Biochemist: What surface does this nanobody cover?

Structural biologist: A strand-built face of Activating signal cointegrator, with hydrophobic side chains amid charged ones and loops at its edges. All structures and binding effects here come from prediction, not laboratory measurement.

Biochemist: Numbering runs sequentially along each chain, with no antibody scheme.

The target is: MTSERRPEVHDLKSDPIPFEDAWSGSKKAEVRVNDRNFQVRDWLFVREFREGRVQDREFMARITHIQSGYGLPENLVVLSFQIHEWYVEGQCVTDEQAPVADAYALDIGP

The starting binder is: QVQLQESGGGLEQPGGSLRLSCATSGVTARINAMGWYRQAPGKQRELVATFYDSGSTEYADFVEGRFTISRDNAKNTVYLQMNGLRPEDTAVYYCHARLLSYDGDLLWQYWGQGTQVTVSS

Is this binder improved by p.Arg98Phe with p.Trp108Tyr, both in CDR3?

Structural biologist: It appears not; predicted binding worsens greatly. Arg98 originally pairs with target Asp11 and lies against Val9 and Phe45, while Trp108 grazes target Met60. The mutant has no reliable pose. Losing the salt bridge may matter, but neither substitution is isolated.

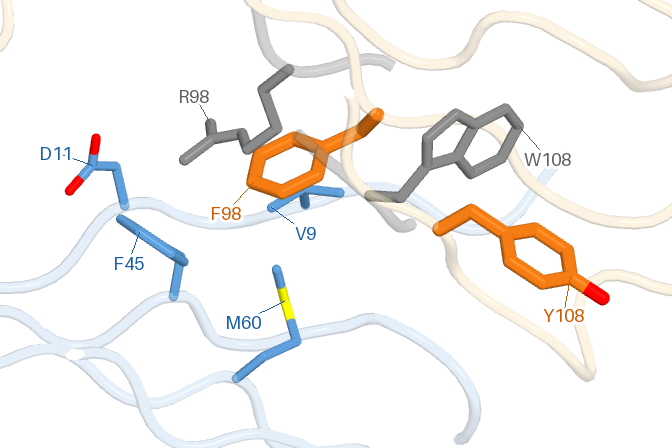
p.Arg98Phe and p.Trp108Tyr near target Val9, Asp11, Phe45 and Met60, with old side chains gray, new ones orange and target residues blue. Here and below, any dashes link polar atoms that lie close in one sampled model; a bond that most other predictions lack is treated as absent in the text.

Biochemist: Does p.Leu106Ile in CDR3 improve or worsen binding?

Structural biologist: Neither; the prediction looks neutral. Leucine only brushes target Trp43 and isoleucine makes no lasting contact, so little seems at stake.

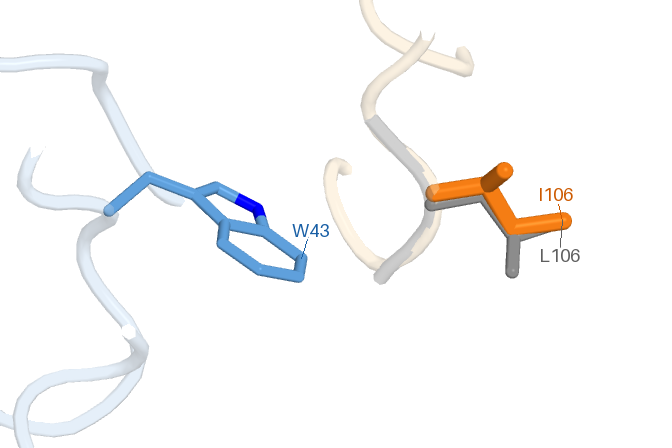
p.Leu106Ile beside target Trp43.

Biochemist: With p.Arg30Tyr in CDR1, would the binder hold on more firmly?

Structural biologist: No, about as firmly as before, by prediction. A salt bridge to target Glu8 gives way to packing and hydrogen bonding with target Arg6, perhaps an even trade.

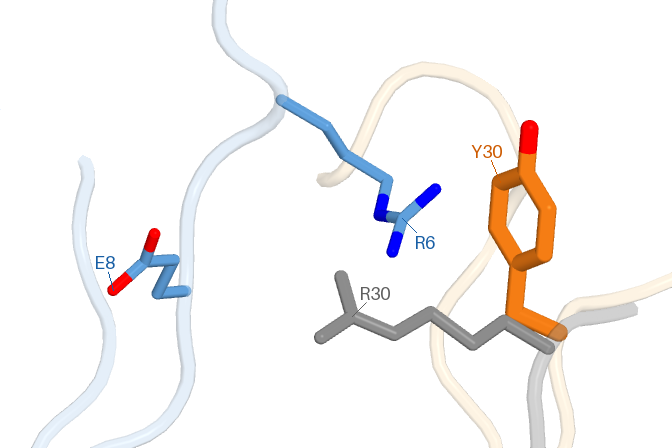
p.Arg30Tyr near target Arg6 and Glu8.

Biochemist: Quick check on p.Leu107Tyr in CDR3: gain, loss or wash?

Structural biologist: A predicted gain, making it the running best. Leucine touches target Val9, Trp43 and Met60. Tyrosine gives up Val9 but reaches target Glu85, resting against it and forming a hydrogen bond. Extending coverage while keeping the hydrophobic contacts with Trp43 and Met60 plausibly helps.

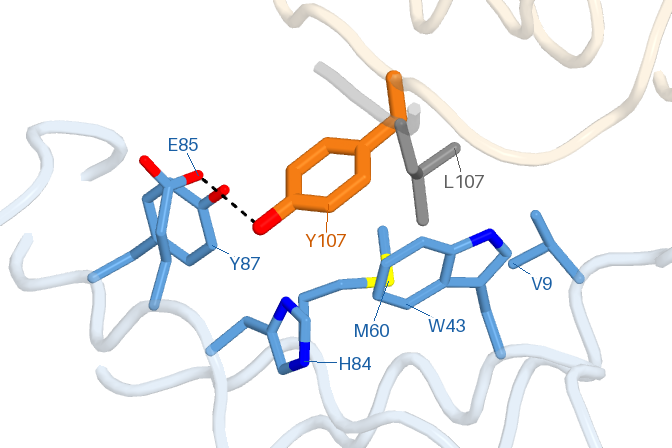
p.Leu107Tyr among target Val9, Trp43, Met60 and Glu85.

Biochemist: Is p.Asp105Glu with p.Tyr107Ile an upgrade or a downgrade?

Structural biologist: A large predicted downgrade. In CDR3, Glu105 keeps aspartate's salt bridges to target Arg41 and Arg62. Ile107 retains target Trp43 and Met60 but loses Glu85. That loss or the longer acid's fit could be responsible.

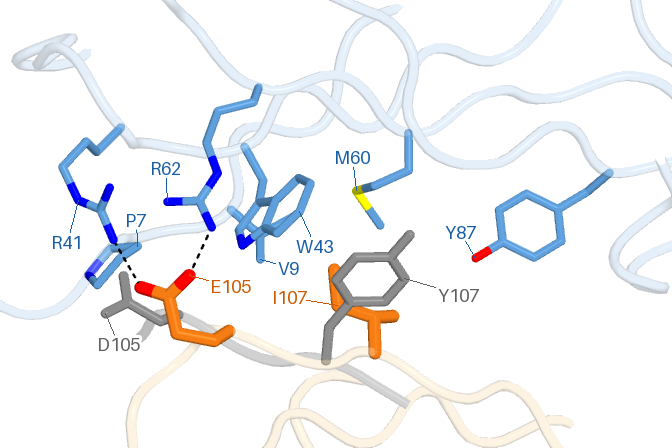
p.Asp105Glu and p.Tyr107Ile near target Arg41, Trp43, Met60 and Arg62.

Biochemist: Would p.Asn32Phe in CDR1 tighten or loosen the grip?

Structural biologist: Loosen it greatly, the prediction says. Like asparagine, the ring touches only target Val9, but the binder shifts, and its Arg98 leaves target Asp11 for target Glu58. The bulk seems to displace the binder without earning new packing of its own.

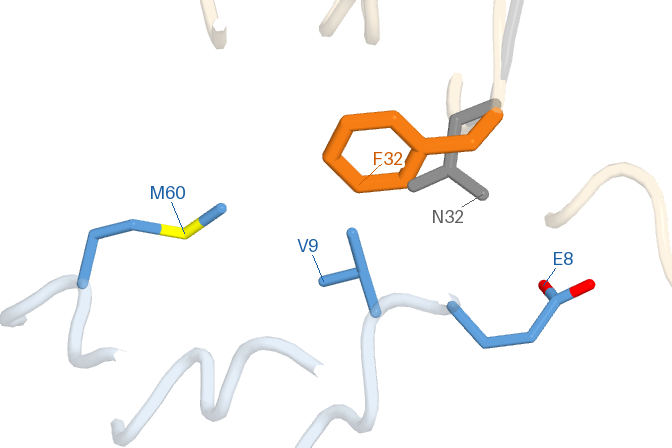
p.Asn32Phe near target Glu8, Val9 and Met60.

Biochemist: Is the running best improved by p.Asn32Phe together with p.Glu58Ile in CDR2?

Structural biologist: It appears so; this mutant becomes the running best. The pose shifts, and Phe32 now spans target Val9, Phe45 and Met60. Binder position 58 trades a salt bridge with target Lys13 for hydrophobic contact with target Phe49 and Val54. Since Phe32 alone fares badly, isoleucine makes the difference here, perhaps by favoring a pose that seats the ring. Its effect without Phe32 is unknown.

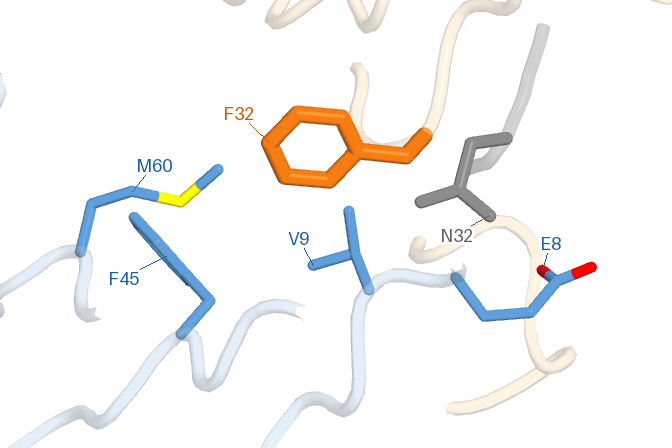
p.Asn32Phe among target Val9, Phe45 and Met60.

Biochemist: Can you tell me whether p.Ile58Leu improves or worsens binding?

Structural biologist: It worsens predicted binding. Leucine keeps target Phe49 and Val54 and adds Arg47, but binder Ser56 loses its hydrogen bond to target Asp11. Side-chain shape apparently matters as well as hydrophobicity.

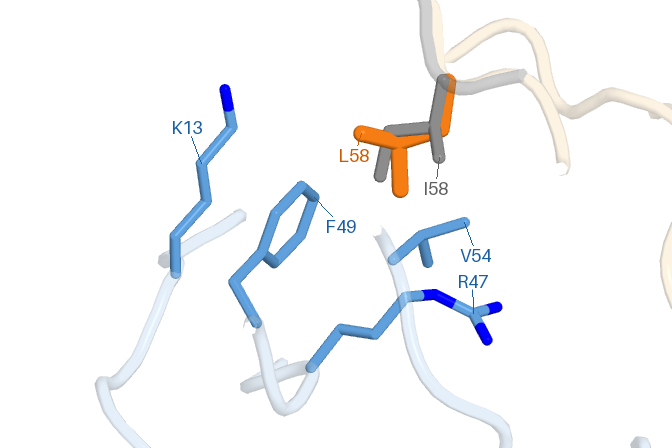
p.Ile58Leu near target Arg47, Phe49 and Val54.

Biochemist: Would CDR3 hold on more firmly with p.Arg98Leu and p.Leu100Lys?

Structural biologist: No, far less firmly in the prediction. Beforehand, Arg98 pairs with target Glu58 and leans on Phe45 and Tyr87, while Leu100 covers target Val9 and Trp43. Afterward, no dependable pose emerges. Removing a salt bridge and putting charge on a hydrophobic patch could each hurt.

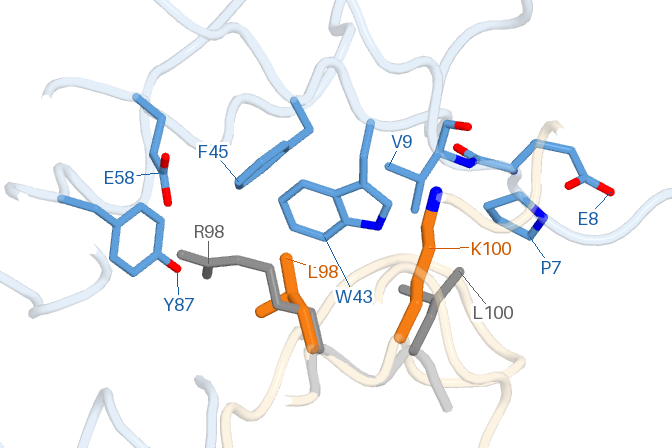
p.Arg98Leu and p.Leu100Lys, laid onto the earlier design's pose, near target Val9, Trp43, Phe45, Glu58 and Tyr87.

Biochemist: And p.Leu106Val with p.Trp108His: gain, loss or wash?

Structural biologist: A large predicted loss, leaving the binder's placement uncertain. Neither original residue holds a steady target contact, so contacts don't explain it. They might support CDR3's shape.

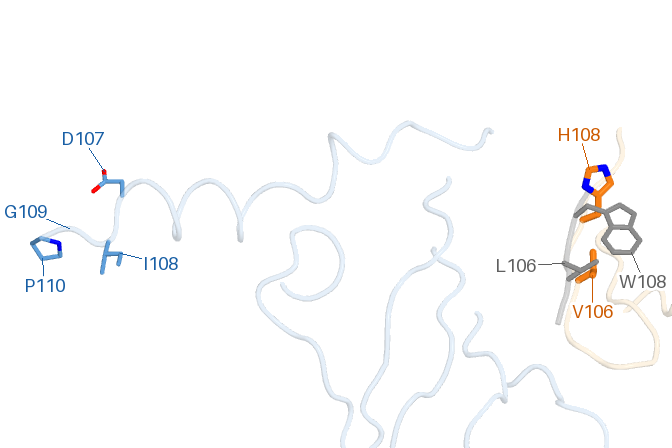
p.Leu106Val and p.Trp108His with target Asp107, Ile108, Gly109 and Pro110.

Biochemist: Upgrade or downgrade for p.Phe32Leu with p.Asp103Ser in CDR3?

Structural biologist: A steep predicted downgrade, with no trustworthy pose. Phe32 covers target Val9, Phe45 and Met60, whereas Asp103 only skims target Arg6, Pro7 and Arg41. Losing the ring is the likelier cause, though the pair can't be separated.

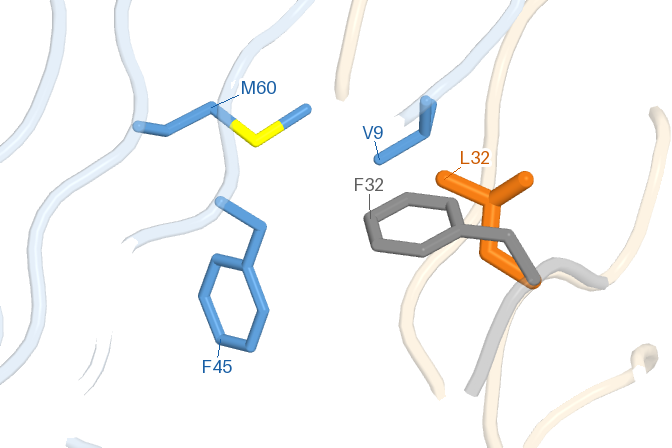
p.Phe32Leu near target Val9, Phe45 and Met60.

Biochemist: Would p.Ala33Leu in CDR1 tighten or loosen the grip?

Structural biologist: Tighten it, by prediction, giving a new running best. Alanine makes no stable contact; leucine reaches target Phe45, probably filling space over the ring. Binder Thr50 and Arg98 gain hydrogen bonds to target Arg47 and Tyr87 respectively, while binder Ser54 and Ser56 lose theirs to target Asp11.

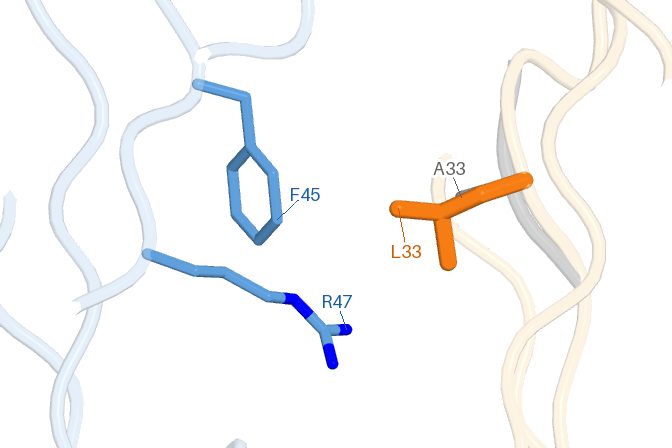
p.Ala33Leu beside target Phe45 and Arg47.

Biochemist: Is that design improved by p.Tyr107Ile alone?

Structural biologist: It appears not; predicted binding hardly changes. Both side chains contact target Trp43, Met60 and Glu85, so coverage may matter more than the hydroxyl. This casts suspicion on p.Asp105Glu in the earlier pair, although the background and pose differ.

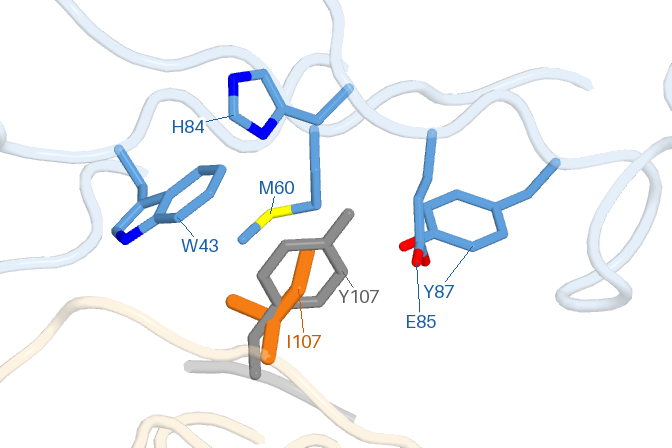
p.Tyr107Ile among target Trp43, Met60 and Glu85.

Biochemist: Does p.Tyr52Asn in CDR2, with p.Tyr102Leu in CDR3, improve or worsen binding?

Structural biologist: Neither; it is predicted to be neutral. Tyr52 rests on target Asp11 and hydrogen-bonds to target Arg47; asparagine bonds to Asp11 instead, possibly compensating. Either residue at binder position 102 merely grazes target Arg6.

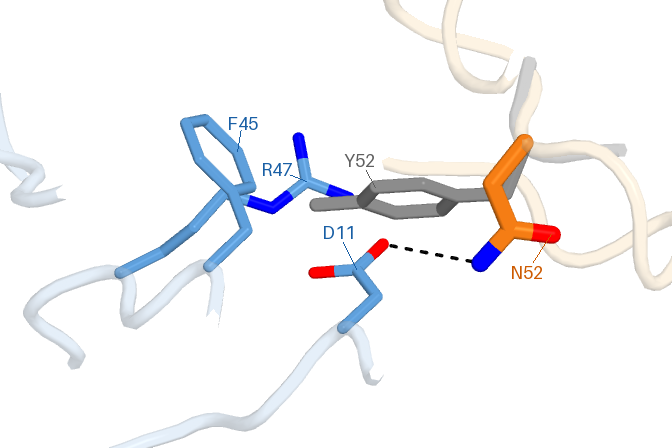
p.Tyr52Asn near target Asp11, Phe45 and Arg47.

Biochemist: Would p.Tyr107Glu give a firmer hold?

Structural biologist: No, a weaker predicted one. Glutamate keeps target Met60 and hydrogen-bonds to target Tyr87, but abandons Trp43 and sits near the target's Glu85. Lost packing and repulsion between the acids probably outweigh the new bond.

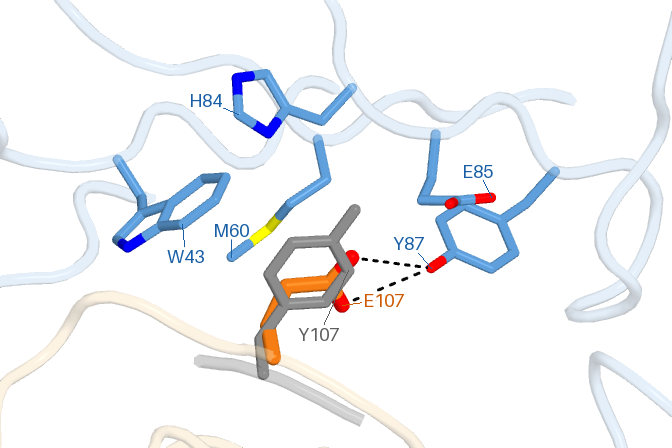
p.Tyr107Glu near target Trp43, Met60, Glu85 and Tyr87.

Biochemist: Quick check on p.Arg30His with p.Leu100Gly: gain, loss or wash?

Structural biologist: A predicted loss. Arg30's salt bridge to target Glu8 disappears, as does Leu100's packing against target Glu8, Val9 and Trp43, and neither replacement holds a contact. Since Tyr30 is tolerated earlier, I suspect the glycine more, without proof.

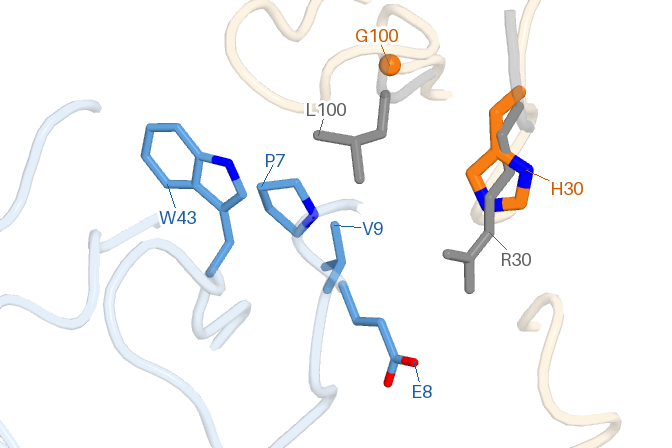
p.Arg30His and p.Leu100Gly near target Glu8, Val9 and Trp43.

Biochemist: Is p.Gly104Leu with p.Gln109Pro, both in CDR3, an upgrade or a downgrade?

Structural biologist: A major predicted downgrade. Leu104 keeps glycine's backbone hydrogen bonds to target Trp43 and Arg62 and adds contact with Pro7. Pro109 loses glutamine's bond to the backbone of target Gly90. Either substitution could also strain the loop, since both restrict its backbone.

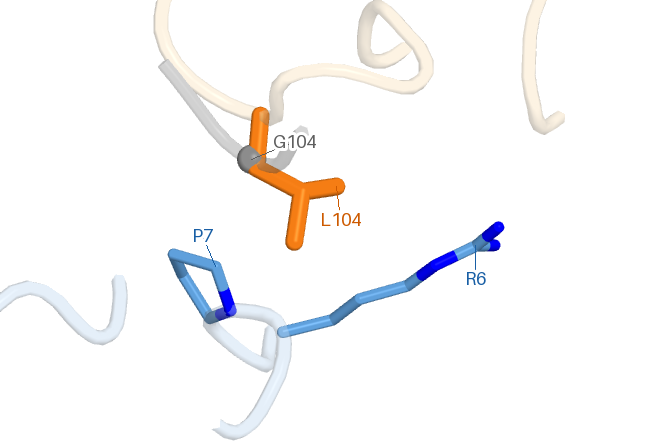
p.Gly104Leu near target Arg6 and Pro7.

Biochemist: Would p.Leu100Phe tighten or loosen the grip?

Structural biologist: Neither, likely, going by the prediction. The ring keeps target Val9 and Trp43 and swaps Glu8 for Met60, while binder Phe32 exchanges target Met60 for Phe45. Packing seems redistributed rather than increased.

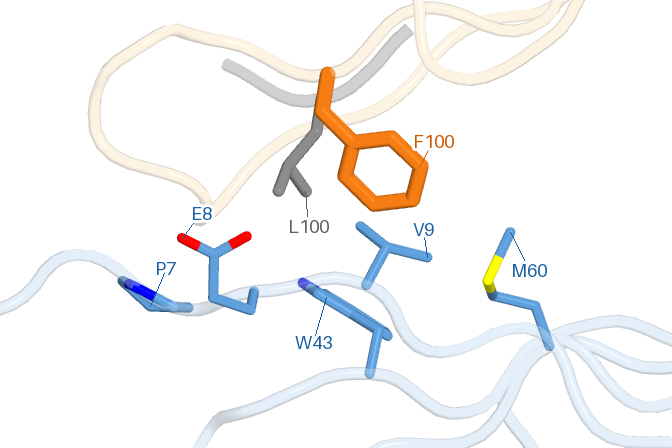
p.Leu100Phe among target Glu8, Val9, Trp43 and Met60.

Biochemist: Which design is best overall?

Structural biologist: The one carrying p.Asn32Phe, p.Ala33Leu, p.Glu58Ile and p.Leu107Tyr. It is predicted to bind far better than the start, with a confidently modelled interface.

Its sequence is: QVQLQESGGGLEQPGGSLRLSCATSGVTARIFLMGWYRQAPGKQRELVATFYDSGSTIYADFVEGRFTISRDNAKNTVYLQMNGLRPEDTAVYYCHARLLSYDGDLYWQYWGQGTQVTVSS

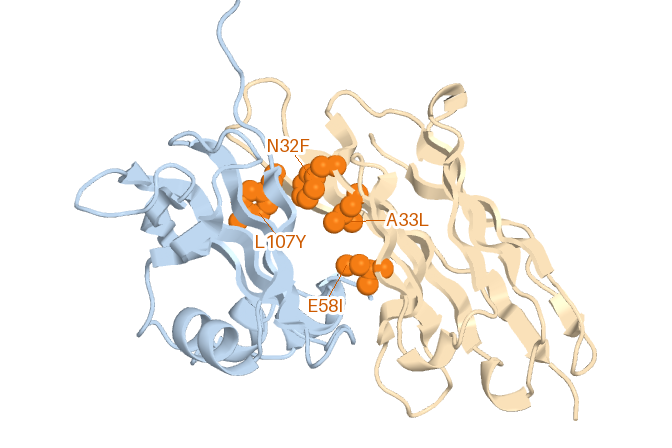
The whole final complex, with the target pale blue, the binder pale orange and side chains that differ from the start as orange spheres.

Biochemist: So what does this target want from a binder?

Structural biologist: The predictions favor hydrophobic coverage of the target's Val9, Trp43, Phae45 and Met60. The binder supplies it through Phe32, Leu33, leucine or phenylalanine at 100, and tyrosine or isoleucine at 107. Phe32 pays off in partnership with Ile58, which lies against target Phe49 and Val54.

Polar contacts surround that core. Binder Arg98 pairs with target Glu58, Asp105 with target Arg41 and Arg62, Gly104 bonds through its backbone to target Trp43 and Arg62, and Gln109 to target Gly90. Their individual worth is uncertain, because they change only in paired substitutions. Binder positions 30, 52 and 102 look more forgiving.

The predictions argue against an acid at binder position 107, leucine at 58, and Phe32 with the binder's original Glu58. They also suggest caution about glycine or lysine at 100, proline at 109, and replacing Trp108, even though it makes little contact with the target.